Side-chain swaps in an antibody Fv against a Marinoscillum J domain-containing protein

The target was a J domain-containing protein from Marinoscillum, possibly just one domain of it: MNLRAYLIGKKIDPDRLKSNESDLYKSFNIIFSQMHPDSFTAQKLFLINKLRRKYRLEKEPEENAVKQVKKVKPKIVPRLK

The starting binder was an antibody Fv: VH: EVQLVESGGGLVQPGGSLRLSCAASGFTYNNDTMHWVRQAPGKGLEWVGLIFLKKGNKIYDPKFQDRATISADNSKNTAYLQMNSLRAEDTAVYYCARVTQQGFQYWGQGTLVTVSS VL: DIQMTQSPSSLSASVGDRVTITCRASRDILSVVNWYQQKPGKAPKVLIYYGKKLAEGVPSRFSGSGSGTDYTLTISSLQPEDFATYYCLQNLGIPLTFGQGTKVEIK

Computed backbone of the complex, before any changes:
Amino acid sequence: MNLRAYLIGKKIDPDRLKSNESDLYKSFNIIFSQMHPDSFTAQKLFLINKLRRKYRLEKEPEENAVKQVKKVKPKIVPRLK
Amino acid sequence: EVQLVESGGGLVQPGGSLRLSCAASGFTYNNDTMHWVRQAPGKGLEWVGLIFLKKGNKIYDPKFQDRATISADNSKNTAYLQMNSLRAEDTAVYYCARVTQQGFQYWGQGTLVTVSS
Amino acid sequence: DIQMTQSPSSLSASVGDRVTITCRASRDILSVVNWYQQKPGKAPKVLIYYGKKLAEGVPSRFSGSGSGTDYTLTISSLQPEDFATYYCLQNLGIPLTFGQGTKVEIK
Repeated sequence: MNLRAYLIGKKIDPDRLKSNESDLYKSFNIIFSQMHPDSFTAQKLFLINKLRRKYRLEKEPEENAVKQVKKVKPKIVPRLK
Repeated sequence: EVQLVESGGGLVQPGGSLRLSCAASGFTYNNDTMHWVRQAPGKGLEWVGLIFLKKGNKIYDPKFQDRATISADNSKNTAYLQMNSLRAEDTAVYYCARVTQQGFQYWGQGTLVTVSS
Repeated sequence: DIQMTQSPSSLSASVGDRVTITCRASRDILSVVNWYQQKPGKAPKVLIYYGKKLAEGVPSRFSGSGSGTDYTLTISSLQPEDFATYYCLQNLGIPLTFGQGTKVEIK
């Protein structure tokens, strides 16, 4: 799973994050490839939650991008934020 | 119980080299990082770099990139910091530390490196 | 690099005083700031993480606040064991950077 797919799965708009937080996005690319996604989430939980609120994914991208997260069912209520 | 113990510090002449060790015990070693942080006498804390323990990739503060090497031996639960071309300003206590969600939660007691002729 | 400017560099206070230490980041760090206490000859100990969250085992007289570039550590009623040096740390960007420290001394 790449960083873009991870962010979409967390309901974070990756294009808004990249353009508004370019240095953070570069840092995430370096770090995310080096660790398990669950470990990345656990260590950065409160930052990930803040980024979700600030750069909320308003609707899911095209079908091709979504199929990398197909195993992660949307059992979480997306509109709680 | 997680414990970190640094070793390998001592007196070194300018231009010399030294390898520091960070032995982890009480181990829950997996998809984590190990960091090196130093503190010159009477001065503040300075981050040196990190290693991703599983994959072995490293990130350094650019100030150290040309003369520091961080490595790990997972069979020994030990991380290393090799410093080359040492100068007087490298005199410091060197700590290893592990990051959790709460930041640098686990630290060793530090090992002193003194660079003096 | 993200610079962390900590103030004051030192202060004198009495037991029971309210102590405030500030850090200013050179850019918005999204509350990704930790605070550490260090006593002479000891490793640092985390007090506050993510701007305001109290680390495990840390007394409730310690608190963190702030947002954006400006962050504060407060000790509501200084105790004898609180005379130490305090550091802020940003962990948003690489390299990780500490403030220069604030030494809290007995008056």

Residues are numbered sequentially along each chain, not by an antibody scheme. All structures and binding outcomes here were computed, not measured.

The starting design sat on a mostly helical surface. Light Tyr49, Tyr50 and Lys53 and heavy Gln101 gathered around target Phe46, while light Leu30, Val32, Tyr50 and Leu92 covered target Leu47. In CDR-H2, heavy Phe52 lay against target Ile31 and Gln34, with heavy Lys55 and Asn57 also touching Gln34. Polar links included a hydrogen bond from heavy Asp32 to target Gln43 and a salt bridge from light Arg27 to target Glu21. Each mutant was made from the running best, initially this design, and compared with it.

1. With heavy Q102D, the binder was predicted to grip the target far worse. Gln102, in CDR-H3, had no lasting contact with the target, and the mutant could not be placed reliably, so the contacts don't explain the loss. The new negative charge may have disturbed the loop that presents heavy Gln101.

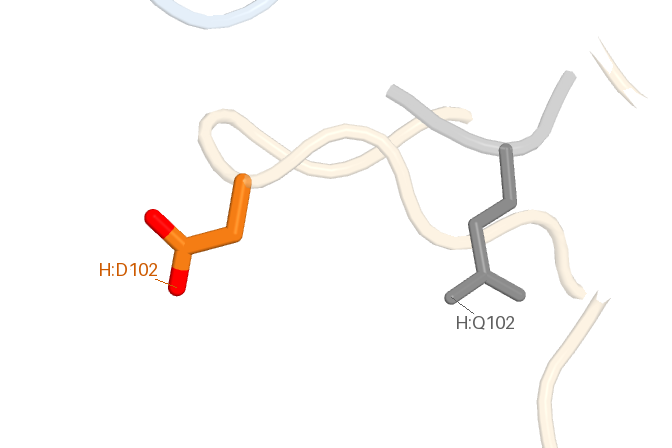
Heavy Q102D overlaid on the earlier pose, with no target residue near enough to draw; close-ups show old side chains in gray, new ones in orange and target residues in blue. These views use one predicted model apiece and draw its polar contacts as dashes; the text goes by what most predictions agree on, which may be fewer bonds.

2. In this binder, heavy F52V sharply reduced predicted binding. The CDR-H2 phenylalanine had rested against target Ile31 and Gln34, and with valine no dependable pose emerged. A short, branched side chain probably could not cover the stretch of helix that the ring had.

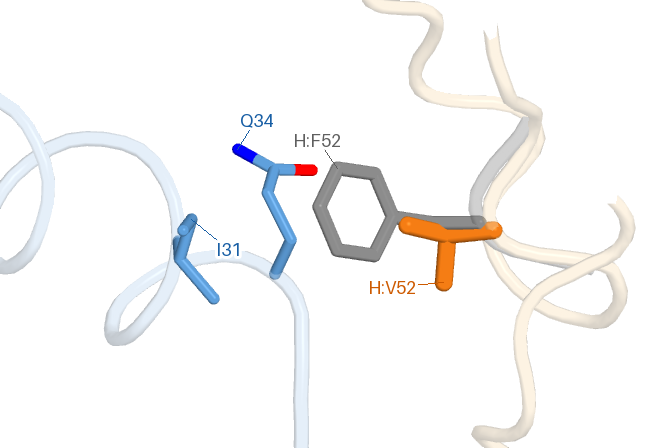
Heavy F52V overlaid on the earlier pose, beside target Ile31 and Gln34.

3. Given heavy F52R, the binder was expected to bind far worse. Again the model settled on no clear arrangement. Arginine has plenty of length, but it is flexible and charged, which likely made it a poor substitute for a ring lying against the hydrocarbon of target Ile31.

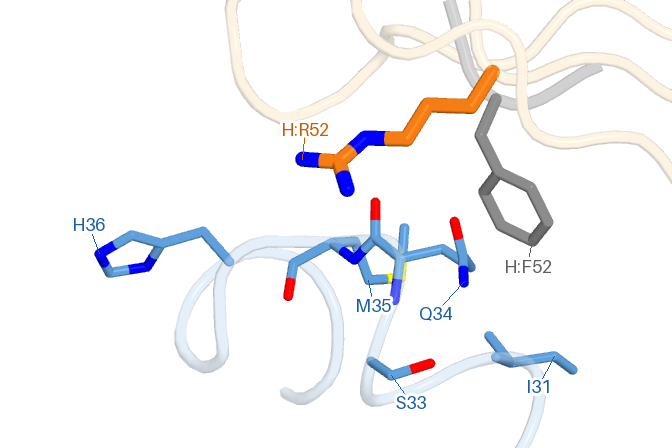
Heavy F52R overlaid on the earlier pose, with target Ile31, Ser33, Gln34, Met35 and His36.

4. With light I94L, the predicted grip was about the same. Ile94, in CDR-L3, had only grazed target Ser27 and Ile31. Leucine, which branches one carbon farther out, made fuller contact with Ile31, and the pose shifted. That brought no clear benefit, so the swap was not kept.

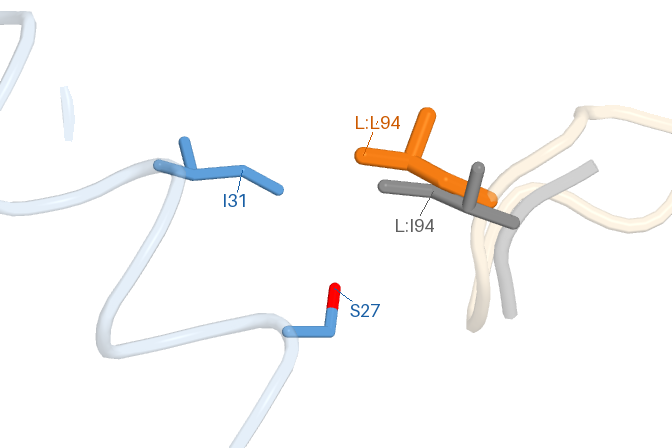
Light I94L near target Ser27 and Ile31.

5. Light L30I/S31N/I94F reduced predicted binding. In CDR-L1, Ile30 still touched target Leu47 but traded the leucine's contact with target Lys50 for one with Glu21. Asn31 hydrogen-bonded to Lys50, which serine had hardly reached, and Phe94 in CDR-L3 leaned on target Ile31. The binder also moved, bringing heavy Ile59 onto target Ile30 and light Tyr50 onto Lys50. The added contacts did not amount to a better fit, and no single swap could be blamed.

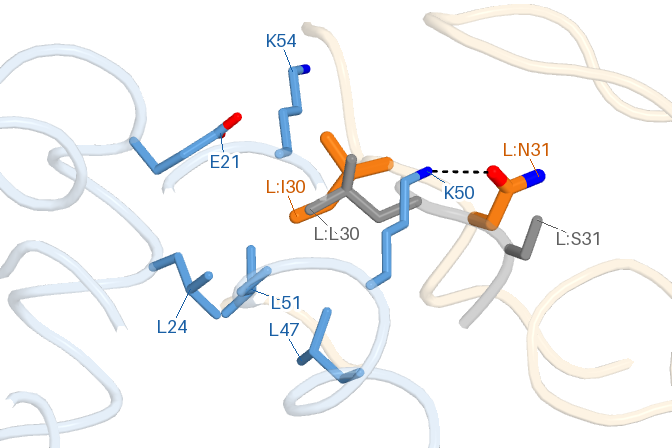
The light L30I/S31N swaps, with target Glu21, Leu24, Leu47, Lys50, Leu51 and Lys54.

6. Given light Y50R, the binder was expected to bind far worse. This CDR-L2 tyrosine had done double duty, packing against target Phe46 and Leu47 while hydrogen-bonding to the Phe46 backbone. The arginine mutant had no trustworthy pose. Losing the ring probably hurt, as may putting a positive charge on a hydrophobic patch near target Lys50.

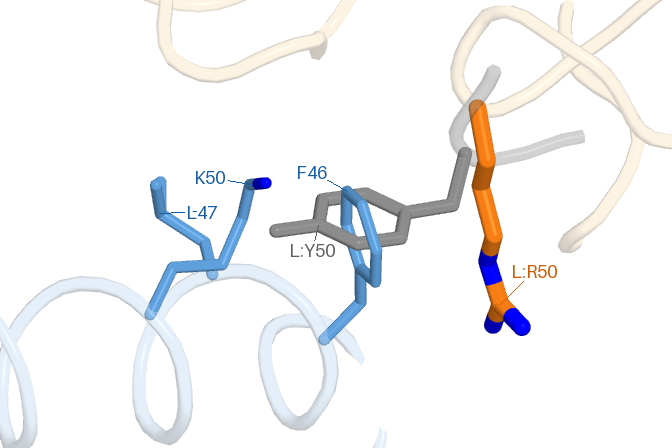
Light Y50R with target Phe46, Leu47 and Lys50.

7. With heavy N31D, the modelled grip was about the same. Asn31, in CDR-H1, had brushed target Met35, His36 and Ser39. Aspartate settled against them and hydrogen-bonded to Ser39 and the His36 backbone. Such bonds may only repay the cost of taking a carboxylate out of water. The swap was not carried forward.

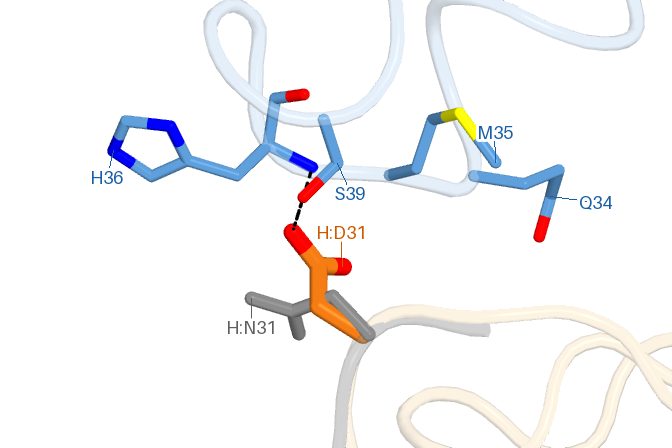
Heavy N31D with target Gln34, Met35, His36 and Ser39.

8. Heavy F52V/Q101R together with light S31E reduced predicted binding. Heavy Val52 touched target Gln34 but lost Ile31. In CDR-H3, Arg101 kept the glutamine's hydrogen bond to the target Ala42 backbone and its contact with Phe46, and also packed against Ala42. Light Glu31 formed a salt bridge with target Lys50. The pose shifted, adding a bridge from light Asp28 to target Lys54 and contact between heavy Ile59 and target Ile30. F52V was the obvious suspect, given mutant 2, although in this company the loss was milder and the complex still had a defined pose.

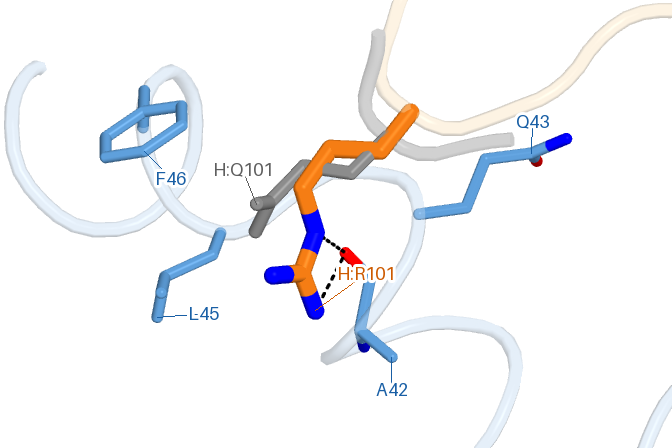
The heavy Q101R swap of this mutant, with target Ala42, Gln43, Leu45 and Phe46.

9. Given heavy F52L, the binder was expected to bind far worse, and no convincing complex was found. Leucine is hydrophobic and larger than valine, so greasiness alone seemed insufficient here. Taken with valine and arginine, the result suggested that target Ile31 and Gln34 suited the broad, flat face of phenylalanine.

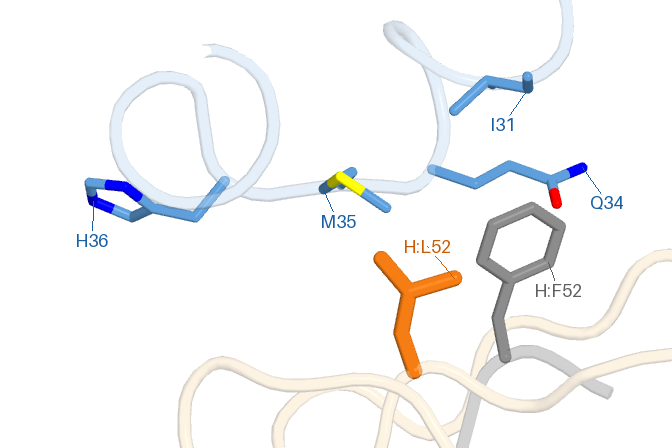
Heavy F52L overlaid on the earlier pose, with target Ile31, Gln34, Met35 and His36.

10. With light Y50W, the predicted grip was far worse. Tryptophan still lay against target Phe46 and Leu47 and also reached Lys44, but the hydrogen bond to the Phe46 backbone was gone. The pose moved, and heavy Phe52 picked up target Met35. Being aromatic was apparently not enough, and tyrosine's size and hydroxyl may both have mattered.

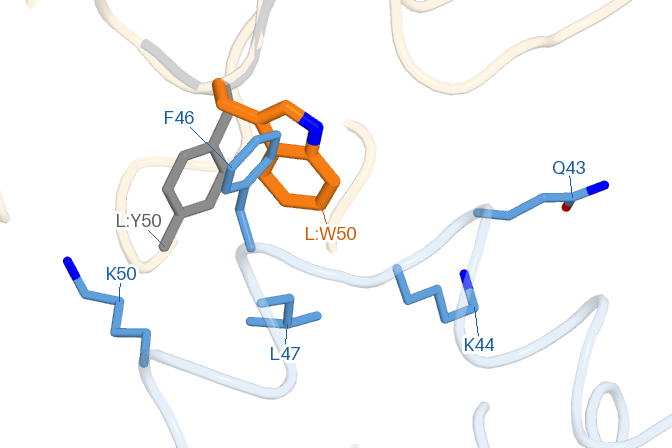
Light Y50W with target Gln43, Lys44, Phe46, Leu47 and Lys50.

11. In this binder, heavy D32Q left predicted binding essentially unaltered. The CDR-H1 aspartate had hydrogen-bonded to target Gln43, whereas glutamine made no persistent contact. That bond therefore seemed to be worth little, perhaps because water could satisfy both partners about as well. Asp32 stayed.

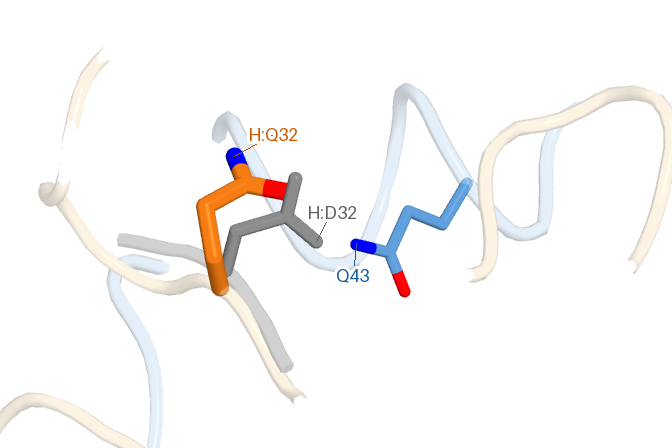
Heavy D32Q beside target Gln43.

12. Given heavy T33I/Q101R and light I94L, the binder was expected to bind better. Heavy Ile33, in CDR-H1, just reached target Met35 and Gln43, where threonine had made no regular contact. Heavy Arg101 retained the hydrogen bond to the target Ala42 backbone and the packing against Phe46, and extended to Leu45. Light Leu94 rested on target Ile31. I94L alone had been neutral, which pointed toward the heavy swaps or the combination, but this mutant could not separate them. It became the running best, with all three swaps carried forward.

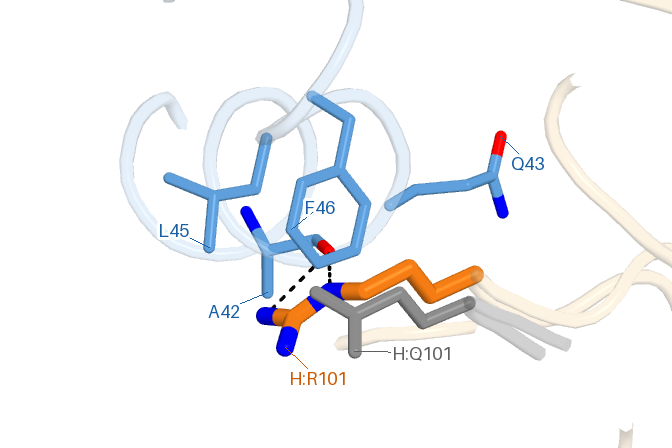
The heavy Q101R swap of this mutant, alongside target Ala42, Gln43, Leu45 and Phe46.

13. With the reversion heavy R101Q, the binder was predicted to grip worse. Glutamine now touched only target Gln43, giving up the Ala42 backbone bond and the contacts with Leu45 and Phe46. This isolated arginine as a contributor in this background. Its long hydrocarbon stem probably let it lie along the hydrophobic residues while still donating a hydrogen bond, and it was retained.

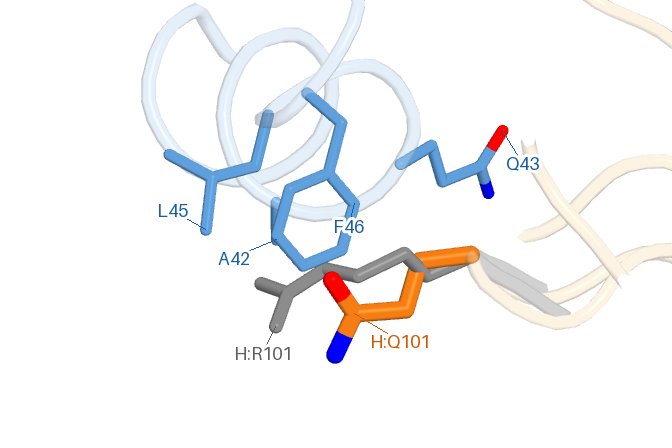
Heavy R101Q with target Ala42, Gln43, Leu45 and Phe46.

14. In this binder, heavy N57G boosted predicted binding. In the running best, this CDR-H2 asparagine had packed against target Gln34 and hydrogen-bonded to it. Glycine bonded to Gln34 through its own backbone instead, while light Leu94 lost its contact with target Ile31. Removing the side chain may have let the loop approach more closely or adopt a more comfortable turn. This mutant became the running best.

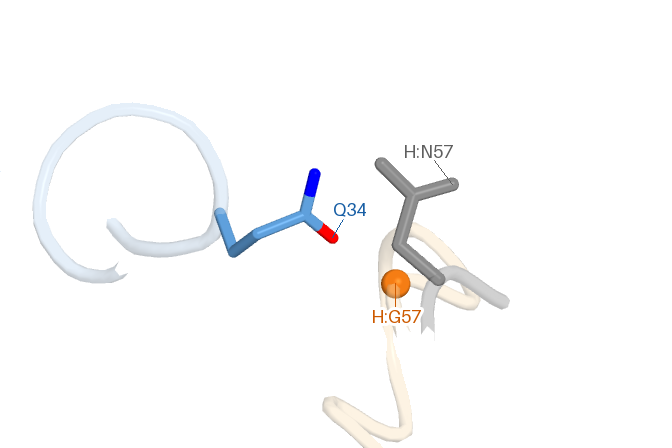
Heavy N57G beside target Gln34.

15. Given heavy V99F, the binder was expected to bind no differently. Valine, in CDR-H3, had only skimmed target Gln43, and phenylalanine did the same. The extra bulk seemed to find no target surface to cover, and Val99 stayed.

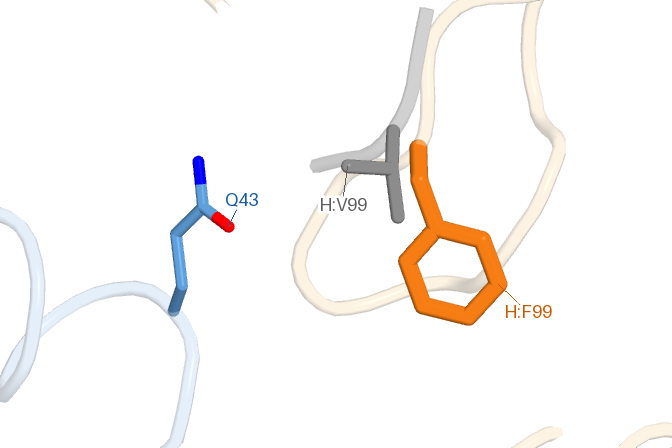
Heavy V99F beside target Gln43.

16. With heavy R101D, the predicted grip was far worse. Arginine had bonded to the target Ala42 backbone and lain across Ala42, Leu45 and Phe46, but aspartate made only glancing contact with Ala42. It is short and cannot ordinarily donate a hydrogen bond to a backbone carbonyl. That fitted the smaller loss with glutamine, which is uncharged and intermediate in length.

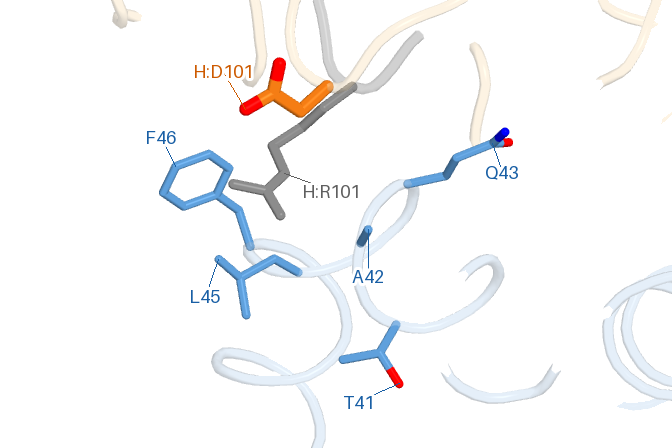
Heavy R101D with target Thr41, Ala42, Gln43, Leu45 and Phe46.

17. In this binder, light P95L boosted predicted binding. Neither proline nor leucine at this CDR-L3 position held a consistent contact with the target. However, the neighboring light Leu94 regained target Ile31 and added Ile30. The effect was probably indirect, with the loss of proline's backbone constraint letting the loop present Leu94 better. This mutant became the running best.

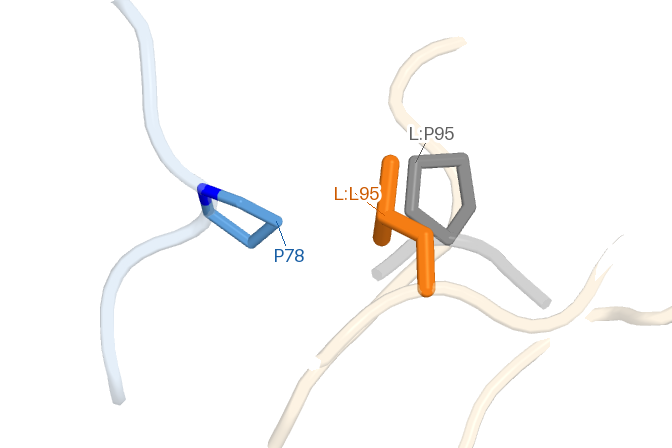
Light P95L, with the previous binder overlaid on the new pose and target Pro78 drawn.

The best design overall carried heavy T33I/N57G/Q101R and light I94L/P95L. It was predicted to bind far better than the start, with a confidently modelled interface: VH: EVQLVESGGGLVQPGGSLRLSCAASGFTYNNDIMHWVRQAPGKGLEWVGLIFLKKGGKIYDPKFQDRATISADNSKNTAYLQMNSLRAEDTAVYYCARVTRQGFQYWGQGTLVTVSS VL: DIQMTQSPSSLSASVGDRVTITCRASRDILSVVNWYQQKPGKAPKVLIYYGKKLAEGVPSRFSGSGSGTDYTLTISSLQPEDFATYYCLQNLGLLLTFGQGTKVEIK

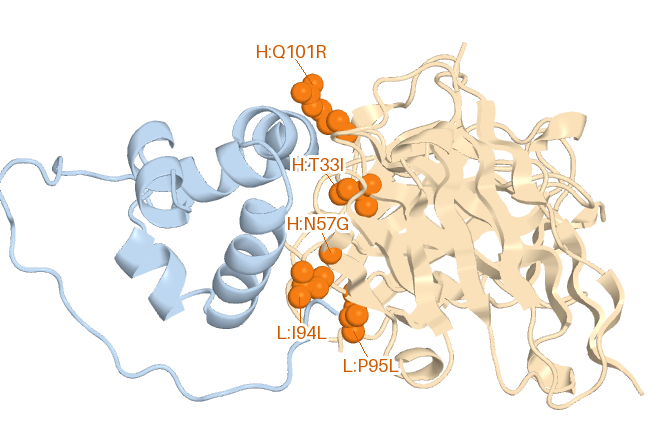
The final complex, with the target in pale blue, the binder in pale orange and side chains that differ from the start as orange spheres.

On this target, the predictions favored close cover of the hydrophobic patch at Leu45, Phe46 and Leu47, combined with hydrogen bonds to the target backbone. That meant tyrosine at light 50 and a long donor, arginine, at heavy 101. Light Tyr49, Lys53, Leu30, Val32 and Leu92 completed the cover, though none was tested alone.

Along target Ile30 to Met35, the predictions favored phenylalanine at heavy 52 and glycine at heavy 57, whose backbone bonded to Gln34. Leucine at light 95 also helped, apparently by seating light Leu94 against target Ser27, Ile30 and Ile31. Heavy Ile33 touched target Met35 in the final model, but its own contribution was never isolated.

The swaps to avoid, by these predictions, were valine, leucine or arginine at heavy 52, arginine or tryptophan at light 50, and aspartate at heavy 101 or 102. Extra hydrogen bonds from heavy 31 and bulk at heavy 99 brought no clear gain, and neither mutant with a new polar link to target Lys50 came out ahead.